Biochemist: The target is beta-microseminoprotein from Sus scrofa.

Target sequence: QCYFIPNQSLKPNECQDLKGVSHPLNSVWKTKDCEECTCGQNAISCCNTAAIPTGYDTNKCQKILNKKTCTYTVVEKKDPGKTCDVTGWVL

Starting binder: DAEAKARRKGDYYIVDIEFNWKGNDISVRFILYPEDGNKPDPEFTIDNMEIKVDFEYDEDDDEFDFTLRVYDDDDDDDKKPKLKVKKKVKVQ

Predicted structure:
């Protein structure tokens, strides 16, 4: 899943991200939220890098993101020590 | 048609707008400071999409009124958007 951020930098060959940090045109960087961003001429493009689990029982189970590894695990709501079956994953 | 989410981040707001364009889901994230009410509304172009959004913050309801206009950059008629959506989004 990807989104665009309009580039509001005053300089033509760079982007300014949400924290005010400048990035060169065509550079690629990762965020703390498991996103990979690219500076384009008119916009920053950010895409999720953590595969999102699909096909699990959303009533009994919940997904948990580990931001250090950028991975999801699916566990029981009543007992997070127990994993749930997952039939699919999407980026 | 379009969907939106708005959230407060201290001194500013993040508004995400998602719409479908020629069969693709497009998501755009805007950074808004409501005290800058005379600021020009956001306008930018991606891949022949010219995107313009008018935002108005409603303090009484804590929501944004927005009008999304998307133009085909190759269209000779700049006065009529190919997509126009007017909606309100509650700040979360």
């Amino acid at each position: 899943q990807c989104y665009f951020i309009p580039n509001q930098s005053l300089k033509p060959n760079e982007c300014q991200d949400l924290k005010g940090v400048s990035h060169p045109l065509n550079s690629v960087w990762k965020t703390k939220d498991c996103e990979e961003c690219t500076c384009g001429q008119n916009a920053i493009s950010c895409c999720n890098t953590a595969a999102i689990p699909t096909g699990y029982d959303t009533n009994k189970c919940q997904k948990i993101l580990n931001k250090k590894t950028c991975t999801y695990t699916v566990v029981e709501k009543k007992d997070p020590g127990k994993t749930c079956d997952v039939t699919g994953w999407v980026l | 048609d379009a969907e939106a989410k708005a959230r407060r981040k201290g001194d500013y707001y993040i508004v995400d707008i998602e719409f479908n364009w020629k069969g693709n889901d497009i998501s755009v994230r805007f950074i808004l400071y409501p005290e800058d009410g005379n600021k020009p509304d956001p306008e930018f172009t991606i891949d022949n999409m010219e995107i313009k959004v008018d935002f108005e913050y409603d303090e009484d309801d804590d929501e944004f009124d927005f009008t999304l206009r998307v133009y085909d950059d190759d269209d000779d008629d700049d006065k009529k958007p190919k997509l126009k959506v007017k909606k309100k989004v509650k700040v979360q």

Structural biologist: All the structures and binding effects here are computed predictions, not measurements.

Biochemist: With the starting binder as the template, what does I46D in its fourth strand do?

Structural biologist: Predicted binding is weaker. Isoleucine rests against target F4 and A43, while aspartate keeps only F4. Binder R29 also loses its hydrogen bond to target Y3, though new contacts form elsewhere. A charged group is probably a poor match for these nonpolar partners.

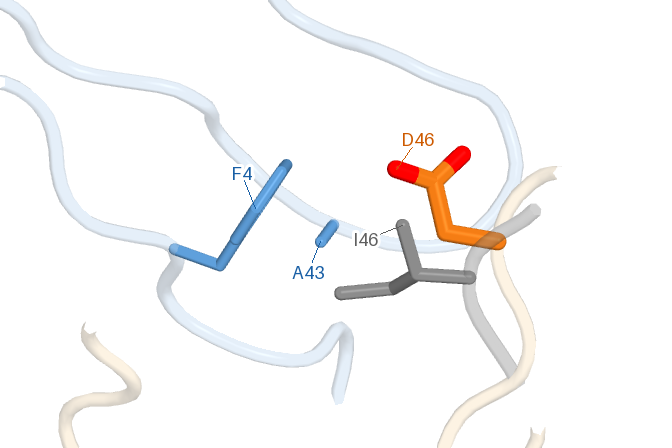
I46D near target F4 and A43, with the old side chain gray, the new one orange and target residues blue. In every panel, a dashed line is a polar contact in that particular model; the description keeps to bonds found in a majority of the models.

Biochemist: What about T45Q, next door?

Structural biologist: The prediction is essentially unchanged, so the template stays. Both residues hydrogen-bond to target N42 through their backbone, which may be why the side chain matters little. Binder I46 loses contact with target A43 at no evident cost.

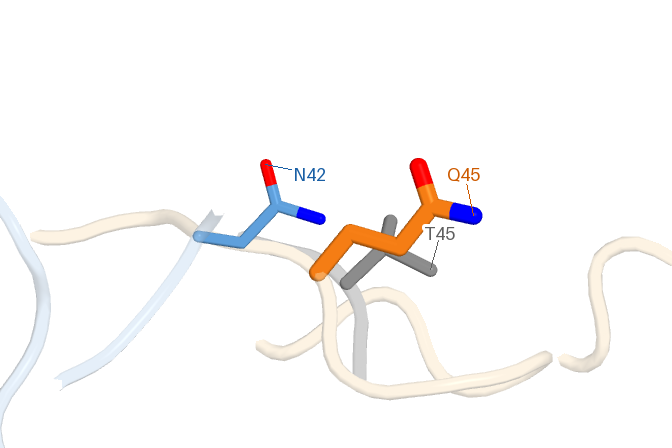
T45Q beside target N42.

Biochemist: And I31F/T45A, spanning the third and fourth strands?

Structural biologist: It comes out about level and is not kept. Phenylalanine retains the contact with target L18 and adds target I5, and alanine preserves the backbone bond to target N42. Binder Y12 also reaches target L18, but binder I26 leaves target F4, and the hydrogen bond from binder R29 to target Y3 disappears. Gains and losses may cancel.

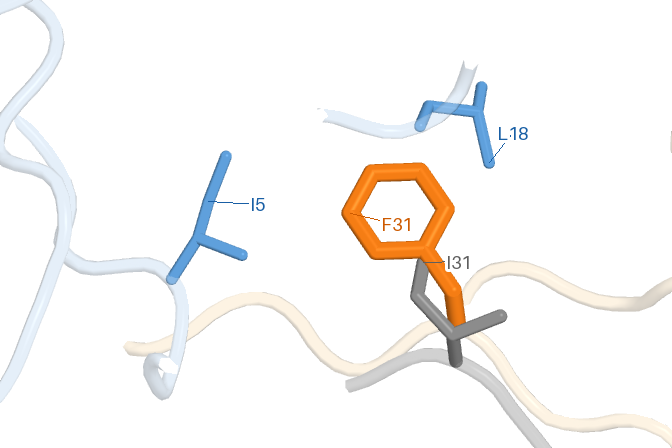
I31F with target I5 and L18.

Biochemist: How does V28L in the third strand fare?

Structural biologist: Predicted binding is much the same, and valine stays. Leucine lies against target F4, where valine meets target P6. Other binder residues gain contacts with target I5 and L18, while binder I26 and I46 lose target F4 and A43, respectively. A somewhat larger nonpolar side chain seems to be accommodated without benefit.

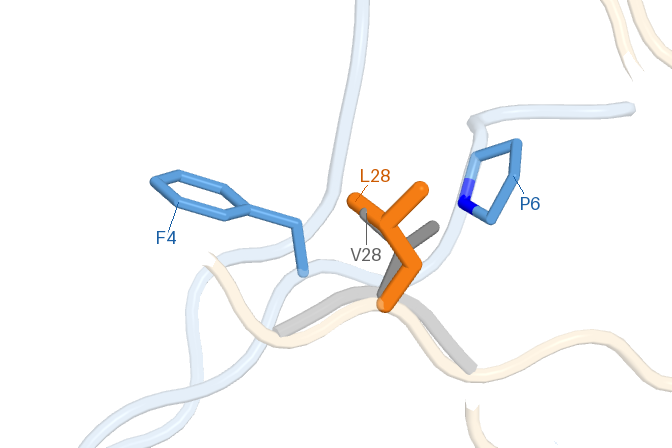
V28L with target F4 and P6.

Biochemist: What happens with two aromatic replacements, V28F/R29Y?

Structural biologist: The modelled interface deteriorates severely. In the template, binder V28 touches target P6, while binder R29 lies against target Y3 and pairs its backbone with target F4. The variant cannot be placed reliably, so its contacts are unknown. The rings may obstruct the strand pairing, but neither replacement can be blamed alone.

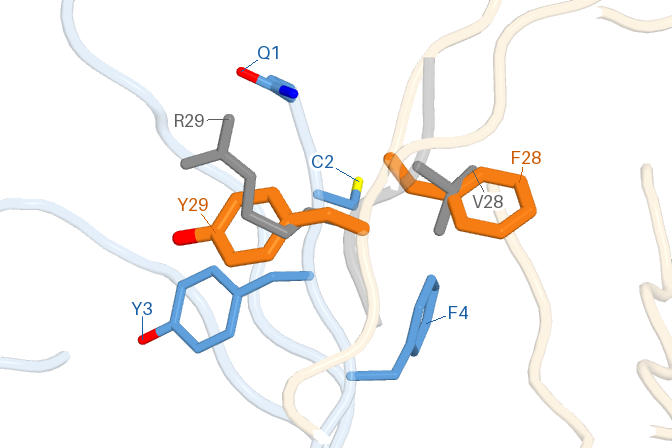
V28F/R29Y with target Q1, C2, Y3 and F4, the old binder laid onto the new pose.

Biochemist: What does the round with I31V/T45L give?

Structural biologist: It comes out behind in the prediction. Valine still touches target L18, leucine keeps the backbone bond to target N42, and additional contacts appear elsewhere, so the contacts do not explain the decline. Nor can the effects of the two replacements be separated.

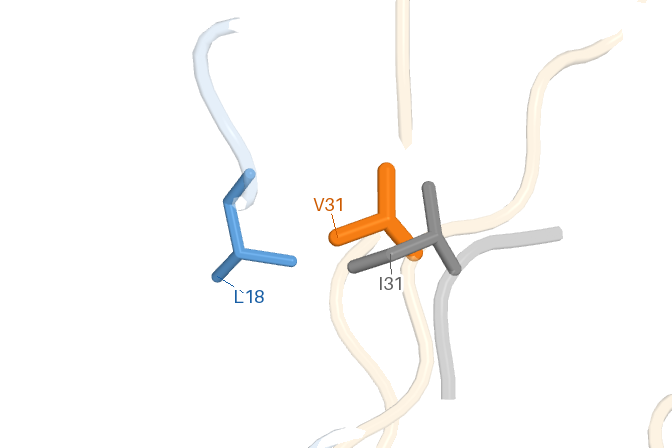
I31V beside target L18.

Biochemist: And S27I/I31P, both in the third strand?

Structural biologist: Predicted binding is stronger, and this becomes the template. Like serine, isoleucine at 27 touches target Y3 and pairs its backbone with target F4, but it offers more nonpolar surface and here reaches target Q1. Proline keeps target L18 and, in this model, adds target Q8. Its ring restricts the backbone, which may suit the approach to these target loop residues.

Binder I14 and R29 also gain target L18, while binder F30 loses target P6 and binder T45 loses its bond to target N42. This round alone cannot divide the credit.

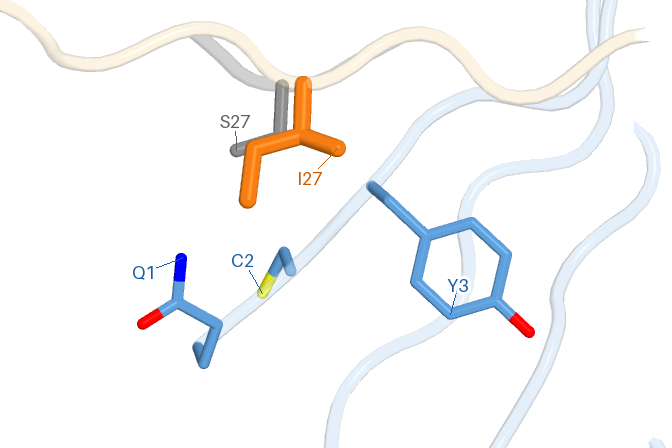
S27I with target Q1, C2 and Y3.

Biochemist: What does P40W do, in a binder loop?

Structural biologist: It comes out slightly ahead in the prediction and is carried forward. Neither proline nor tryptophan has a consistent contact with the target, and binder I14 slips away from target L18. The contacts leave this small gain unexplained.

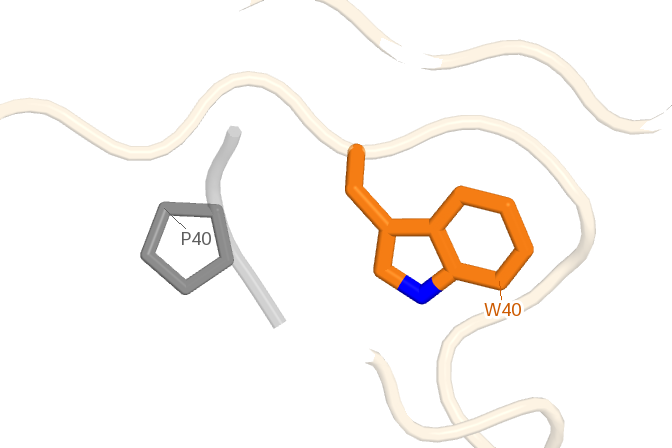
P40W with the old binder laid onto the new pose and no target residue close enough to draw.

Biochemist: How about F44V in the fourth strand?

Structural biologist: The modelled interface improves slightly, so valine joins the template. It keeps phenylalanine's contact with target P6 and adds target N42. Binder F30 returns to target P6, and binder T45 recovers its backbone bond to target N42. Valine's preference for strand geometry may help seat this segment.

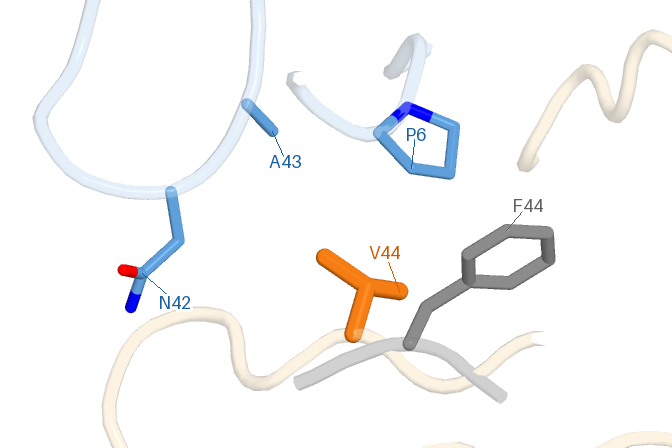
F44V with target P6, N42 and A43.

Biochemist: What follows from I14D/I26A, in the second and third strands?

Structural biologist: Predicted binding is weaker. Position 14 only grazes target L18 with either side chain. At 26, alanine gives up isoleucine's contact with target F4, although binder V28 now meets that ring. Lost nonpolar surface could be responsible, as could aspartate's poor fit to a strand, and the pair does not distinguish them.

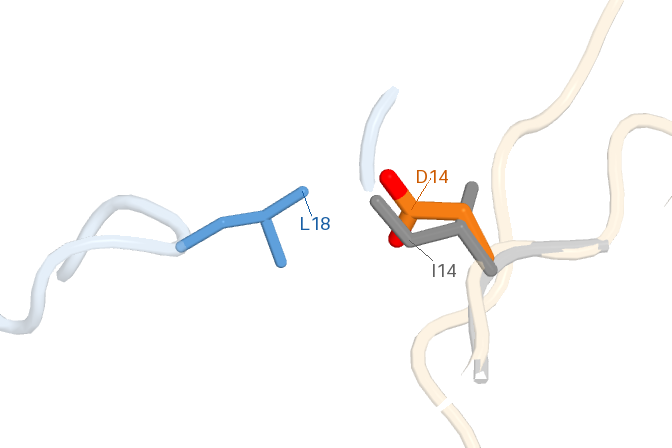
I14D near target L18.

Biochemist: And V28S on its own?

Structural biologist: This variant falls behind the template in the prediction. Valine's contact with target P6 is gone, serine only brushes target F4, and binder I46 loses target A43. Since leucine is tolerated here in the starting binder, serine is probably too small and polar for this patch.

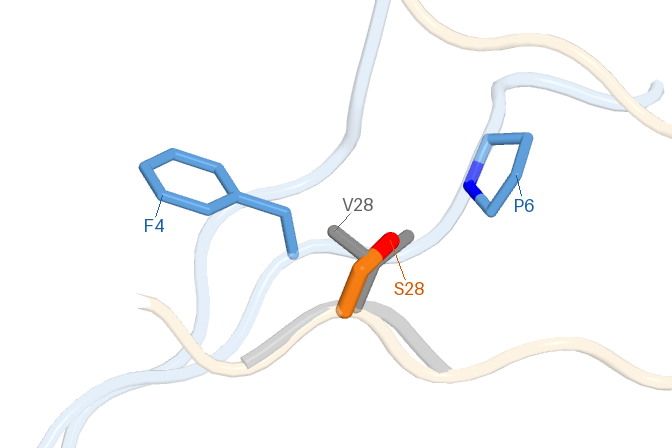
V28S with target F4 and P6.

Biochemist: Where does I27L/T45H land?

Structural biologist: About level in the prediction, leaving the template as it is. Leucine preserves the contact with target Y3 and the backbone pairing with target F4, and histidine keeps the backbone bond to target N42. Binder Y33 gains target Q8 as binder I46 loses target A43. Both replaced positions bond through the main chain, which plausibly makes them tolerant.

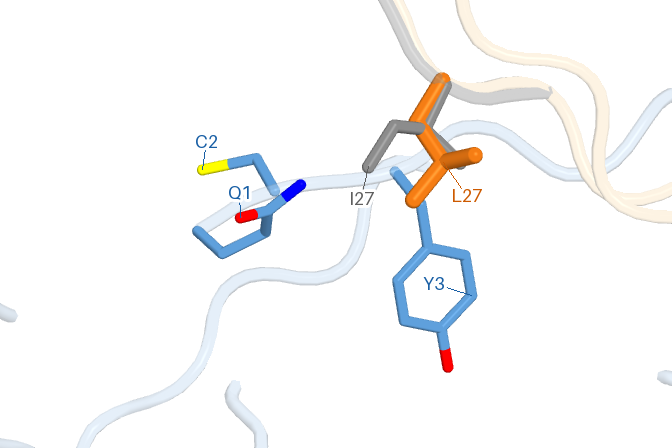
I27L with target Q1, C2 and Y3.

Biochemist: What is the effect of R29K?

Structural biologist: Predicted binding hardly moves, and arginine stays. Lysine likewise lies against target Y3 and L18 and pairs with the backbone of target F4. Among the shifts nearby, binder Y12 gains a hydrogen bond to the backbone of target L18. Either long, positively charged side chain appears to serve.

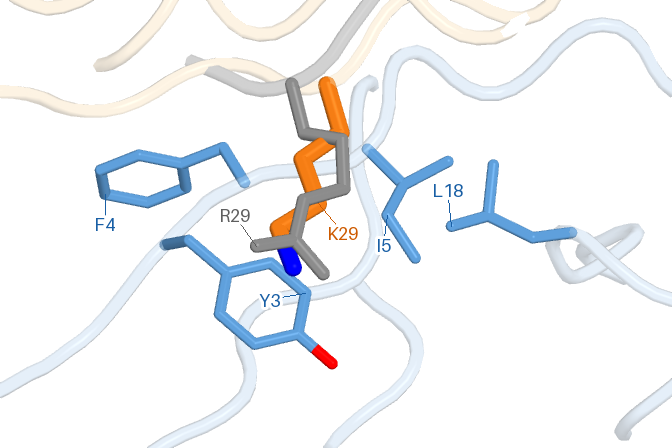
R29K with target Y3, F4, I5 and L18.

Biochemist: And V44W?

Structural biologist: The modelled interface is about as good as before, so valine remains. Tryptophan touches target P6 but not N42, and binder F30 loses target P6. With so large a ring tolerated, smaller size alone is unlikely to explain valine's slight edge over phenylalanine.

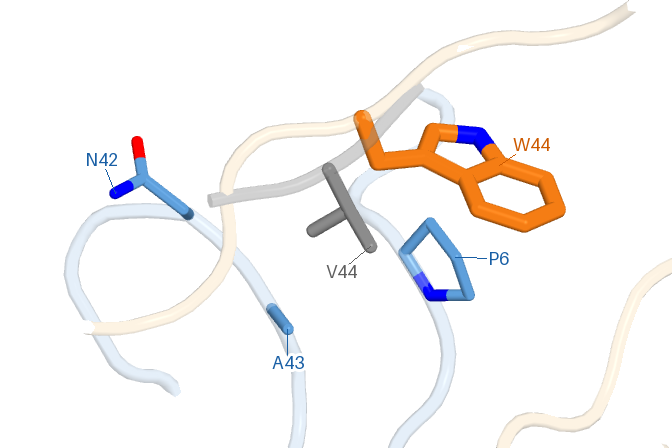
V44W with target P6, N42 and A43.

Biochemist: How does I27H compare with the template?

Structural biologist: It roughly ties in the prediction and is not adopted. Histidine keeps the contact with target Y3 and the backbone bond to target F4, though binder I26 and I46 lose target F4 and A43, respectively. Position 27 apparently does not require a purely nonpolar side chain.

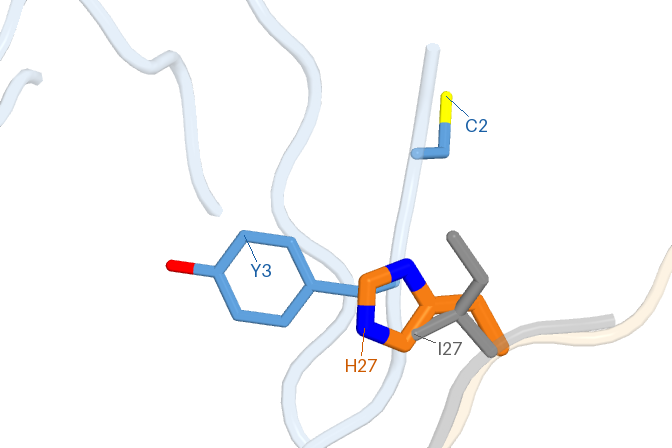
I27H with target C2 and Y3.

Biochemist: What about adding a charge with T45R?

Structural biologist: Predicted binding holds steady, and threonine is retained. The backbone bond to target N42 persists, while binder V28 gains target F4 and binder I46 loses target A43. As with glutamine, this suggests that position 45 contributes mainly through its backbone.

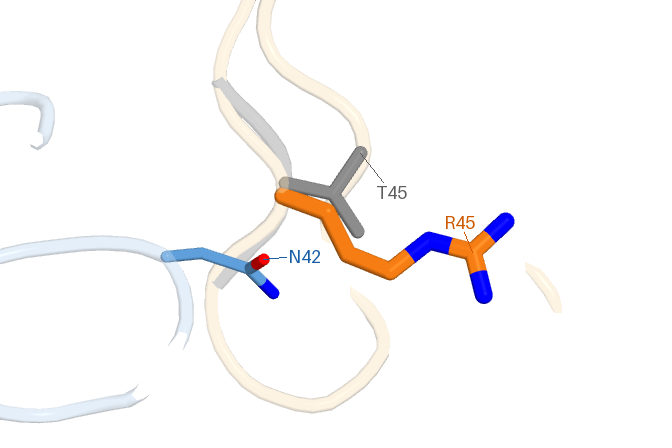
T45R beside target N42.

Biochemist: What does P31I do, restoring the starting residue?

Structural biologist: The modelled interface deteriorates, so proline stays. Both residues touch target L18, and binder R29 even gains target I5, so lost contacts are not the explanation. This round does isolate a benefit of proline in the template, perhaps from its constraint on backbone shape.

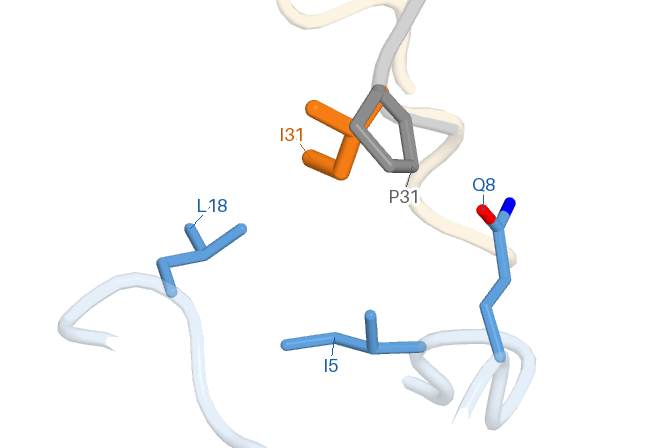
P31I with target I5, Q8 and L18.

Biochemist: And I46D on the present template?

Structural biologist: Predicted binding is far weaker. Aspartate loses both target F4 and A43 and only skims target N42. Binder I26 also leaves target F4, and new contacts with target I5 and Q8 do not compensate. As in the starting binder, the likely problem is a carboxylate, which prefers water, facing a nonpolar surface.

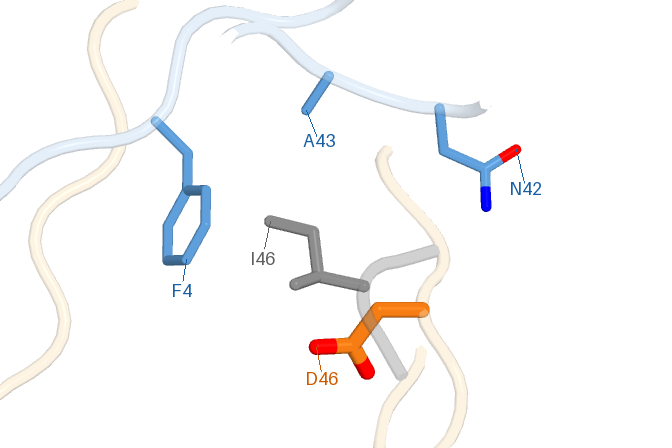
I46D with target F4, N42 and A43.

Biochemist: Which design is best overall?

Structural biologist: The template carrying S27I/I31P/P40W/F44V. It comes out far ahead of the start in the prediction, and its interface is modelled with confidence.

Final binder: DAEAKARRKGDYYIVDIEFNWKGNDIIVRFPLYPEDGNKWDPEVTIDNMEIKVDFEYDEDDDEFDFTLRVYDDDDDDDKKPKLKVKKKVKVQ

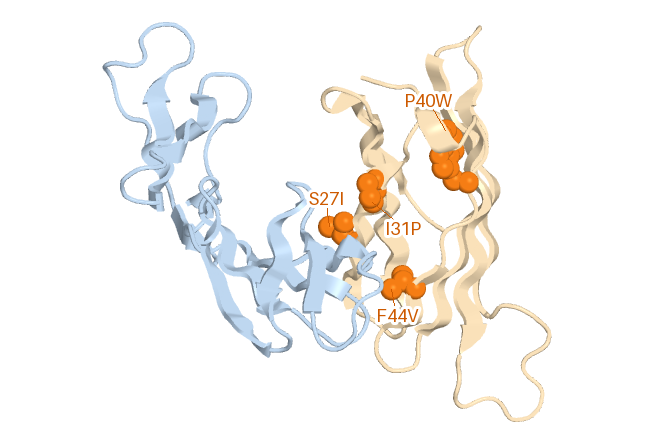
The final complex, with the target pale blue, the binder pale orange and side chains that differ from the start as orange spheres.

Biochemist: So what does this target want from a binder?

Structural biologist: The predictions favor a strand that pairs with the backbone of target F4 through binder positions 27 and 29, flanked by nonpolar side chains. Binder I26 and I46 cover target F4, and binder V28, F30 and V44 gather around target P6. Isoleucine is favored over aspartate at 46, although its contact with target A43 often lapses without penalty. Position 28 suits a medium-sized nonpolar residue such as valine or leucine.

Against target Y3, binder position 27 accepts isoleucine, leucine or histidine, and 29 accepts arginine or lysine. Proline is preferred at 31, beside target L18. Valine at 44 and tryptophan at 40 bring slight predicted gains, the latter without a steady contact. Position 45 bonds to target N42 through its backbone and tolerates varied side chains.

The predictions argue against aspartate at 46, serine at 28 and a return to isoleucine at 31. They also disfavor the pairs I14D/I26A and I31V/T45L, and especially the combined aromatic replacements V28F/R29Y in the pairing strand.